Scientist: What is the target?

Colleague: An integrase SAM-like N-terminal domain-containing protein from Deferribacter, possibly just one domain of it. The site is an extended, mostly helical surface mixing charged, polar and hydrophobic side chains.

Scientist: The target sequence is: MGLYEQFTRQYDITGSNSTVKQNERFLKKYFFPYLEEKFKLKDITKLNQNMLNSFYHHILKLVRKGEMKKSSGKKCLYAVKKFIRVFNRMHRTDLTEYNVPAFLATVEGKKNIKVTEEEYKNIKKWRELNNGKVPSPDEINK

The starting design, a four-helix minibinder of 76 residues, is: SLEEFFEEAMNIVQKYGNEKAVFKAFKIMLILDDLEDQGEEKLAENIADEIIEMLKENKDQIEKILSHILKMLESN

Predicted structure:
């Protein structure tokens, strides 16, 4: 039995018919297939934070690359956020719910940032000069 | 791989950081993903390695590390 079928049998999703159907479509089309393909997840109750972080990153990448519309990514992550809330209540877990406003800020952030060997060398020099210790915020601003 | 480095880093950030640190980690991940897409996979992995080592050694300063790294990557 696939994850979507487990979801429909075990979870009571209430709300307006259009909202429930739209959220369900995103879980069926994107979320559950990703978990099954990426993590070979066979038991929905074994969902963990790492899988959720992986999916969030996956959607970020698709939207940033233009392979998925920003509005679709927003709706998808909102659907999964609602699912996480129900999951936590049913299973008495504390998985972190998605921050959808932060998703929007992240995908709208600076693009075409030029990163070269110079940035790598600066990062490495920063770590080496501090003997593996990061300076305090006051020291960084000096 | 870059995915393995991101998974390990996010485990540390989730455990020892805060919500702002998680947000900054995702921003850094997108920058490194862009490098990989540009054919600079080795550069992206080298940067990821430095970040992971700093996180492991400074678990009490996760957000500070990620903030500074992000500023360094964004400063051109």
């Amino acid at each position: 039995m696939g994850l979507y079928e487990q979801f429909t049998r075990q979870y009571d999703i209430t709300g307006s018919n259009s909202t429930v159907k739209q959220n369900e479509r995103f879980l069926k089309k994107y979320f559950f297939p990703y978990l099954e393909e990426k993590f070979k997840l066979k038991d929905i109750t074994k969902l963990n934070q790492n899988m959720l972080n992986s999916f969030y990153h996956h959607i970020l990448k698709l939207v940033r690359k233009g392979e998925m519309k920003k509005s679709s990514g927003k709706k998808c992550l909102y659907a999964v956020k609602k699912f996480i809330r129900v999951f936590n209540r049913m299973h008495r877990t504390d998985l972190t719910e998605y921050n959808v406003p932060a998703f929007l800020a992240t995908v709208e952030g600076k693009k075409n940032i030029k990163v070269t060997e110079e940035e790598y060398k600066n990062i490495k020099k920063w770590r080496e000069l501090n003997n593996g210790k990061v300076p305090s915020p006051d020291e960084i601003n000096k | 791989s870059l995915e393995e480095f991101f998974e390990e880093a996010m485990n540390i950030v989730q455990k020892y950081g805060n919500e702002k640190a998680v947000f900054k980690a995702f921003k850094i991940m997108l920058i490194l993903d862009d490098l990989e897409d540009q054919g600079e996979e080795k550069l992206a992995e080298n940067i990821a390695d430095e970040i992971i080592e700093m996180l492991k050694e400074n678990k009490d300063q996760i957000e500070k590390i990620l903030s500074h790294i992000l500023k360094m990557l964004e400063s051109n």

Colleague: All structures and binding effects here are computed predictions, not laboratory measurements. Each trial alters the best binder so far, called the reference.

Scientist: Is Q14N+K64Q+H68P predicted to improve on the starting design?

Colleague: No, a step backward. In binder helix 1, N14 preserves the hydrogen bond to target N53. In helix 4, Q64 only grazes the target, while P68 keeps target W126 but loses I140. Proline may distort that helix.

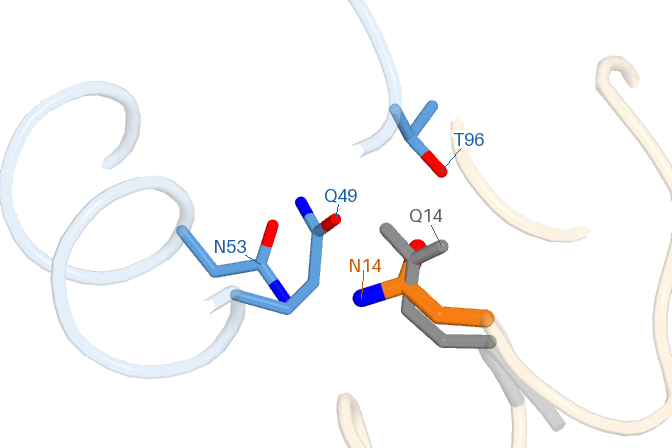
Q14N near target Q49, N53 and T96, with old side chains gray, new ones orange and target residues blue. Each close-up shows one of several predicted models, with close polar atoms joined by dashes; the description keeps to bonds found in a majority of the models.

Scientist: Does E7Q+L30R+D37S+M72L bind more tightly than the reference?

Colleague: No, less tightly in the model. In helix 2, R30 gives up leucine's contact with target L60 and, despite new backbone hydrogen bonds, brings positive charge beside target R64, probably unfavorably. S37 also loses the salt bridge to target K65.

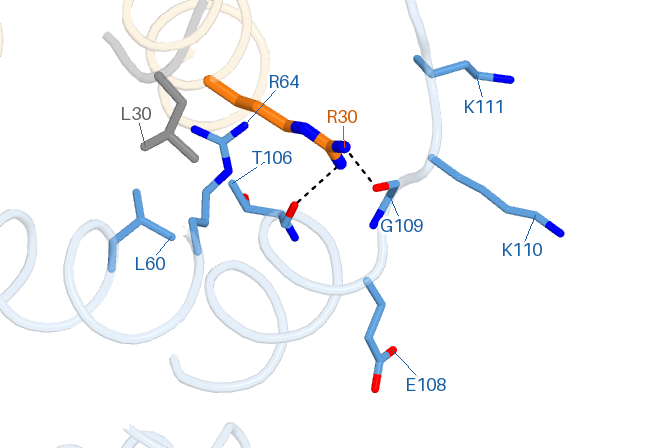
L30R near target L60, R64, T106 and G109.

Scientist: Does M10L+L30Q+N58I+I69F hold the target more firmly?

Colleague: No, less firmly, as predicted. Q30 adds hydrogen bonds to target R64 and nearby backbone, but loop residue I58 loses its bond to target G132, and F69 loses target W126. The polar gains apparently cannot offset the other changes.

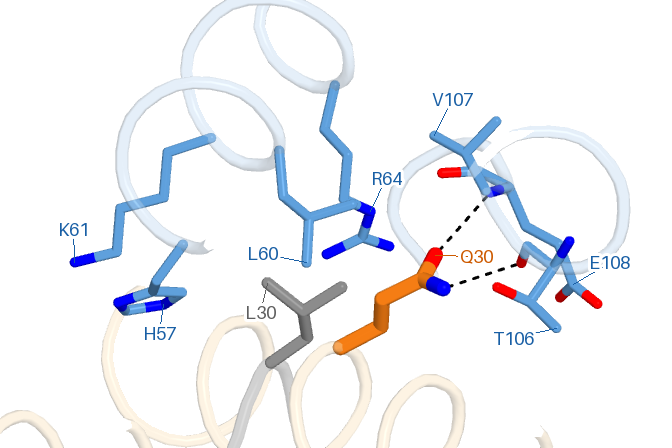
L30Q near target L60, R64, T106, V107 and E108.

Scientist: Is F26K+M29F+L30I+I47L an improvement?

Colleague: No, a large predicted setback, with no reliable placement of the binder. In the reference, helix 2 residues F26, M29 and L30 cover the patch around target Y56, H57 and L60. Lysine may suit it poorly, though no substitution is isolated.

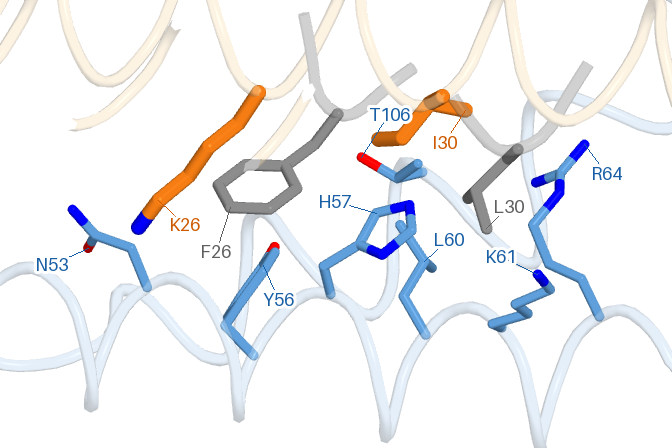
L30I and F26K near target Y56, H57, L60 and R64.

Scientist: Does E3T+D34E+D37P bind more tightly?

Colleague: No, far less tightly by prediction, and the complex is uncertain. The original acids form salt bridges with target K38, R64 and K65, respectively. Only position 34 stays acidic, and proline could disrupt helix 2.

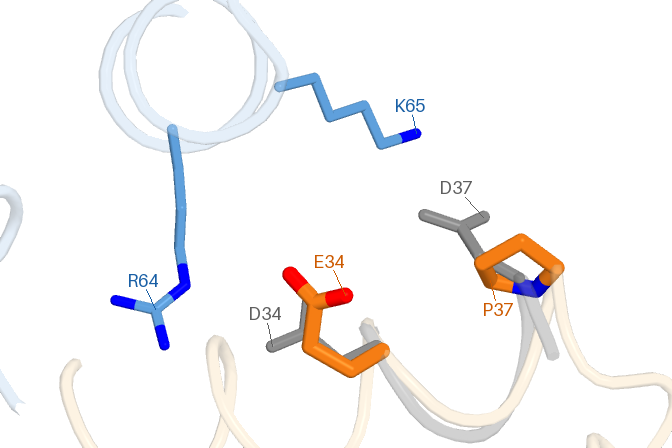
D34E and D37P, overlaid on the reference pose, near target R64 and K65.

Scientist: Is the hold firmer with E7D+L30P+L73A?

Colleague: No, it is expected to be much weaker, with no dependable pose. Proline in the middle of helix 2 is a plausible cause. Alanine also removes most of a side chain that rests against target V115 and I123.

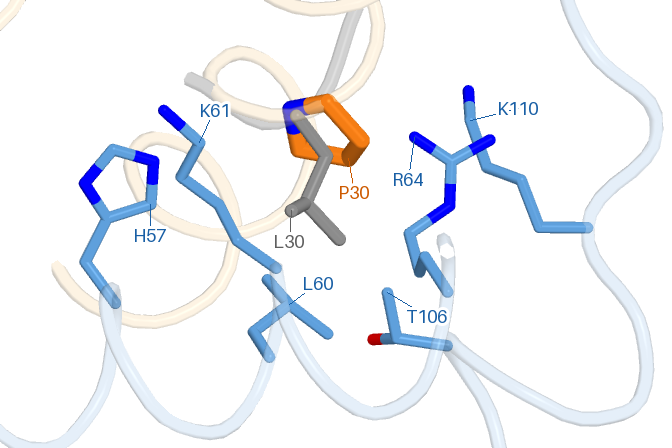
L30P near target L60, R64 and T106.

Scientist: Would E7Q+F23K+L35V+N46D be a step forward?

Colleague: No, a long step back in the prediction, which cannot settle the binder's position. In helix 2, F23 lies against target A102, A105 and T106, and L35 against target V115. Lysine may fit that largely nonpolar surface badly, and valine may fall short.

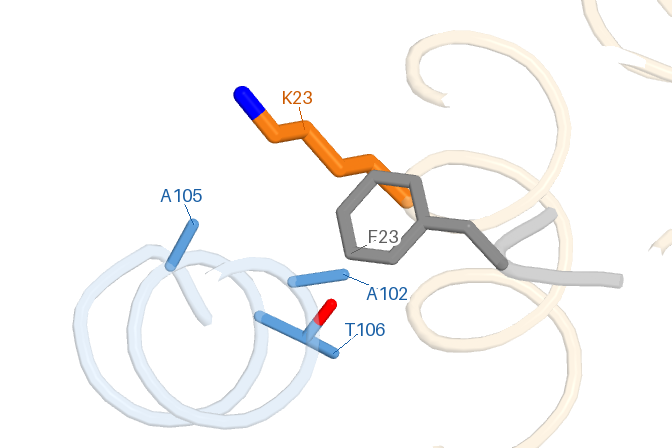
F23K near target A102, A105 and T106.

Scientist: Does N11T+D33R+M72G tighten binding?

Colleague: No, predicted binding is far weaker and the arrangement unclear. Binder D33 hydrogen-bonds to target H57 beside K61, where arginine could be repelled. Glycine strips away the side chain touching target N122 and I123, and may loosen helix 4.

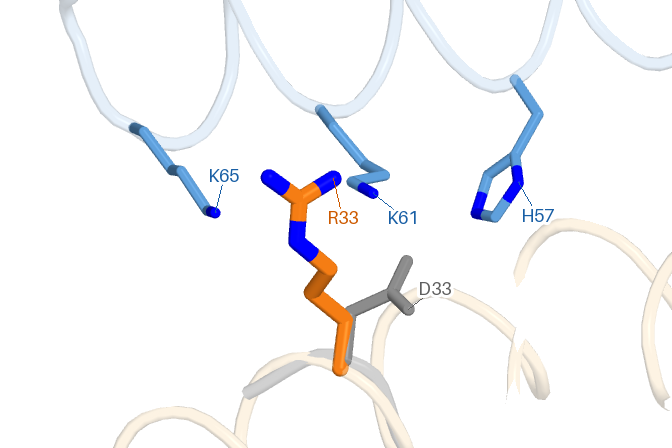
D33R, overlaid on the reference pose, near target H57, K61 and K65.

Scientist: Does Q14I+K27Q+E53D+S75K give a firmer hold?

Colleague: No, about as firm in the model. I14 stays against target Q49 but cannot hydrogen-bond to N53, while D53 in binder helix 3 gains a salt bridge to target R127. These may cancel, or both matter little. The reference stays.

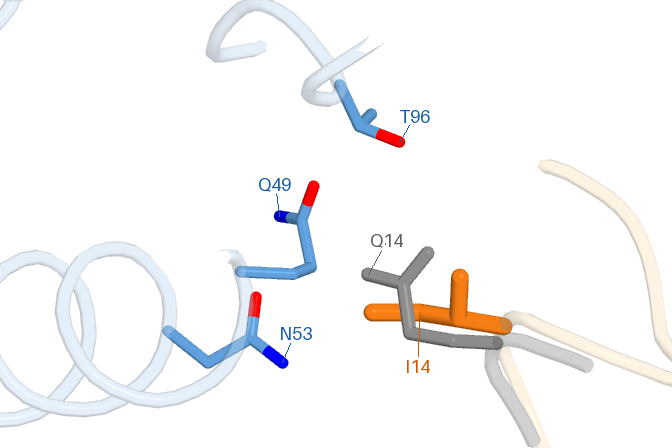
Q14I near target Q49, N53 and T96.

Scientist: Is F6K+L35I+N76E better than the reference?

Colleague: No, it is predicted to be much worse, without a trustworthy pose. Lysine removes the helix 1 ring that meets target H57, a possible cause. Also changed are L35, against target V115, and terminal N76, which hydrogen-bonds to the backbone of target K114.

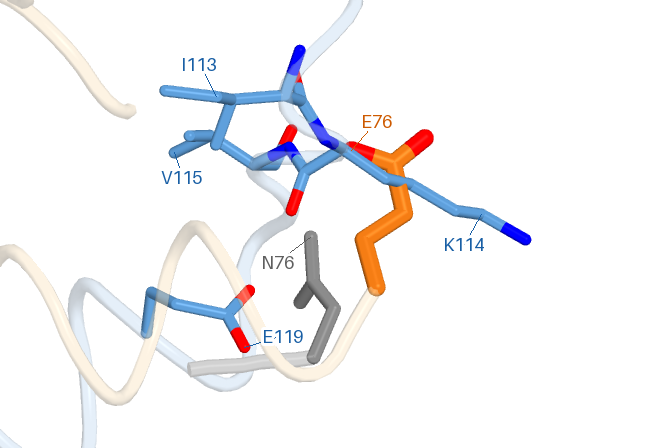
N76E, overlaid on the reference pose, near target K114, V115 and E119.

Scientist: Does F6L+L43I+E57R bind more tightly?

Colleague: No, modelled binding drops sharply, leaving the placement in doubt. The ring at binder position 6 goes again, and arginine replaces an acid paired with target R127, inviting repulsion. Isoleucine's branching might also disturb helix 3 against target T116, E117 and Y120.

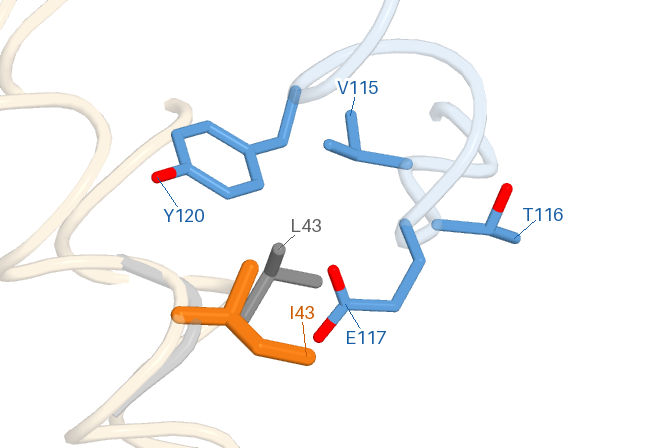
L43I, overlaid on the reference pose, near target T116, E117 and Y120.

Scientist: Is the target held more firmly with F26H+K27E+K59P?

Colleague: Yes, more firmly by prediction, and this becomes the reference. H26 retains target Y56 and L60, though fewer neighbors than phenylalanine. E27 sits closer against target T106 than lysine does, and loop residue P59 makes no lasting contact. The contacts don't clearly explain the gain.

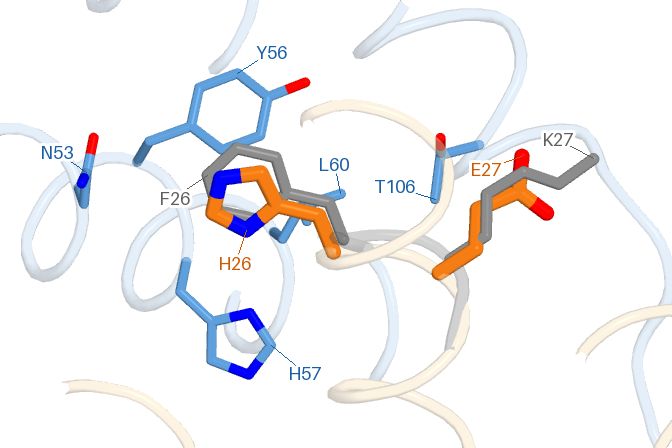
F26H and K27E near target Y56, H57, L60 and T106.

Scientist: Does Q14H+F23A+N58Y+H68Q improve on that?

Colleague: Yes, a large predicted improvement, and all four substitutions carry forward. Where N58 has no stable contact in the reference, Y58 meets target P135 and hydrogen-bonds to the N130 backbone. H14 keeps the bonds to target N53 and T96 while fitting closer against T96, and binder H26 gains a bond to target H57. Q68 keeps target W126. A23 sheds most of phenylalanine's contact, so that ring appears dispensable. The credit cannot be divided.

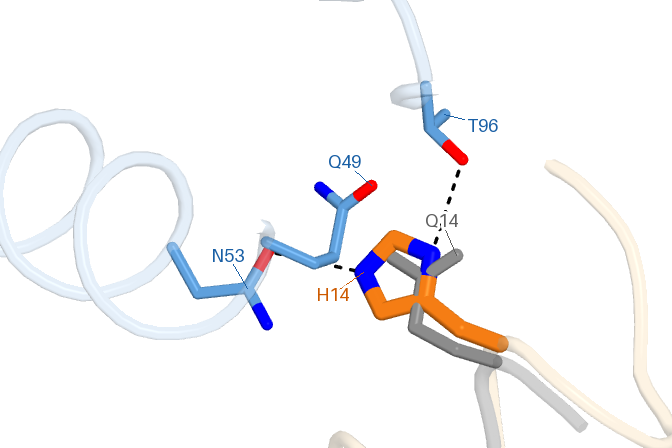
Q14H near target Q49, N53 and T96.

Scientist: Does F6Y+L35F+L43M+E53D bind more tightly than this reference?

Colleague: No, far less tightly in the model. F35 and M43 keep their predecessors' partners, but Y6 loses target N53 and only brushes H57, and binder H26 loses H57 too. Disturbing that cluster may outweigh the salt bridge from D53 to target R127.

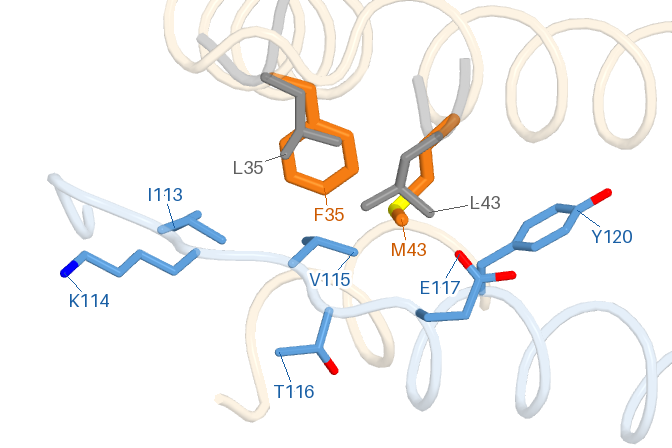
L43M and L35F near target V115, T116, E117 and Y120.

Scientist: Does M10I+E53D+E57L+E74D make the hold firmer?

Colleague: No, it is predicted to be much weaker, even though D53 and D74 form salt bridges with target R127 and K110. D74 loses target I113, and binder F6, H14 and E50 lose contacts with target N53, T96 and I123, respectively. Close fit may count for more than added charge pairs.

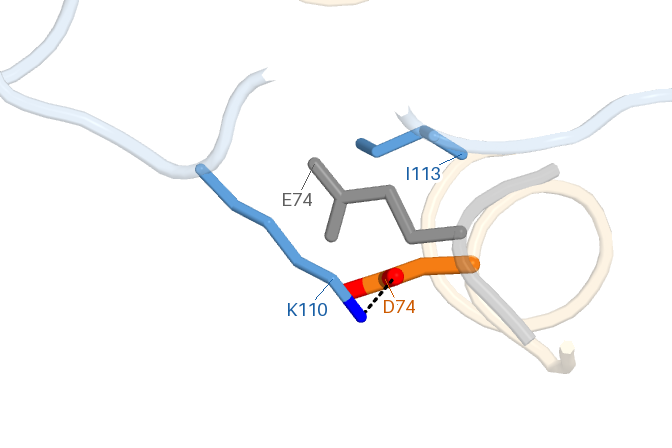
E74D near target K110 and I113.

Scientist: Is E7D+H26Y+N46D+Q61T an improvement?

Colleague: No, a predicted step backward. Y26 reaches target L60 but loses histidine's hydrogen bond to target H57, and the shorter D7 hardly reaches target N50. Either loss could contribute.

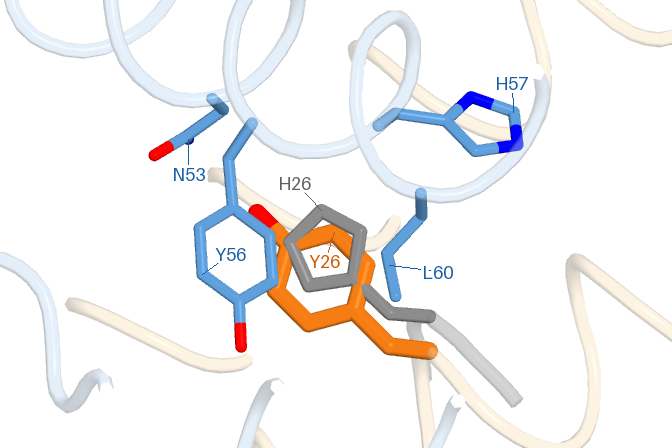
H26Y near target N53, Y56, H57 and L60.

Scientist: Which design comes out best overall?

Colleague: The one carrying Q14H+F23A+F26H+K27E+N58Y+K59P+H68Q. Its modelled interface is confident, and it is predicted to bind far better than the start.

Its sequence is: SLEEFFEEAMNIVHKYGNEKAVAKAHEIMLILDDLEDQGEEKLAENIADEIIEMLKEYPDQIEKILSQILKMLESN

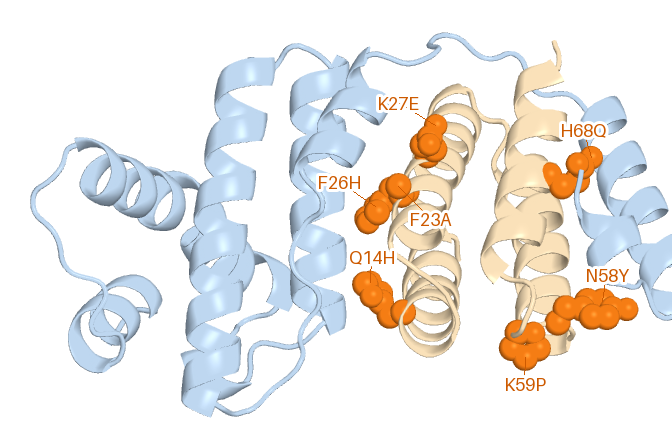
The final complex, with the target pale blue, the binder pale orange and side chains that differ from the start as orange spheres.

Scientist: What does this target want from a binder?

Colleague: Around target N53, Y56, H57 and L60, the predictions favor binder F6 and L30, with hydrogen-bonding H14, H26 and D33. Position 23 can be small. Along target V115, Y120, I123 and W126, they favor hydrophobic L35, L43, I47, M54, I69, M72 and L73, with aromatic Y58 reaching target P135. Binder acids E3 and E50 complement target K38 and R127.

They disfavor proline or glycine within the contacting helices, positive charge facing target K61, R64 or R127, and trading close fit for extra polar bonds. Since every trial combines substitutions, each individual preference remains an inference.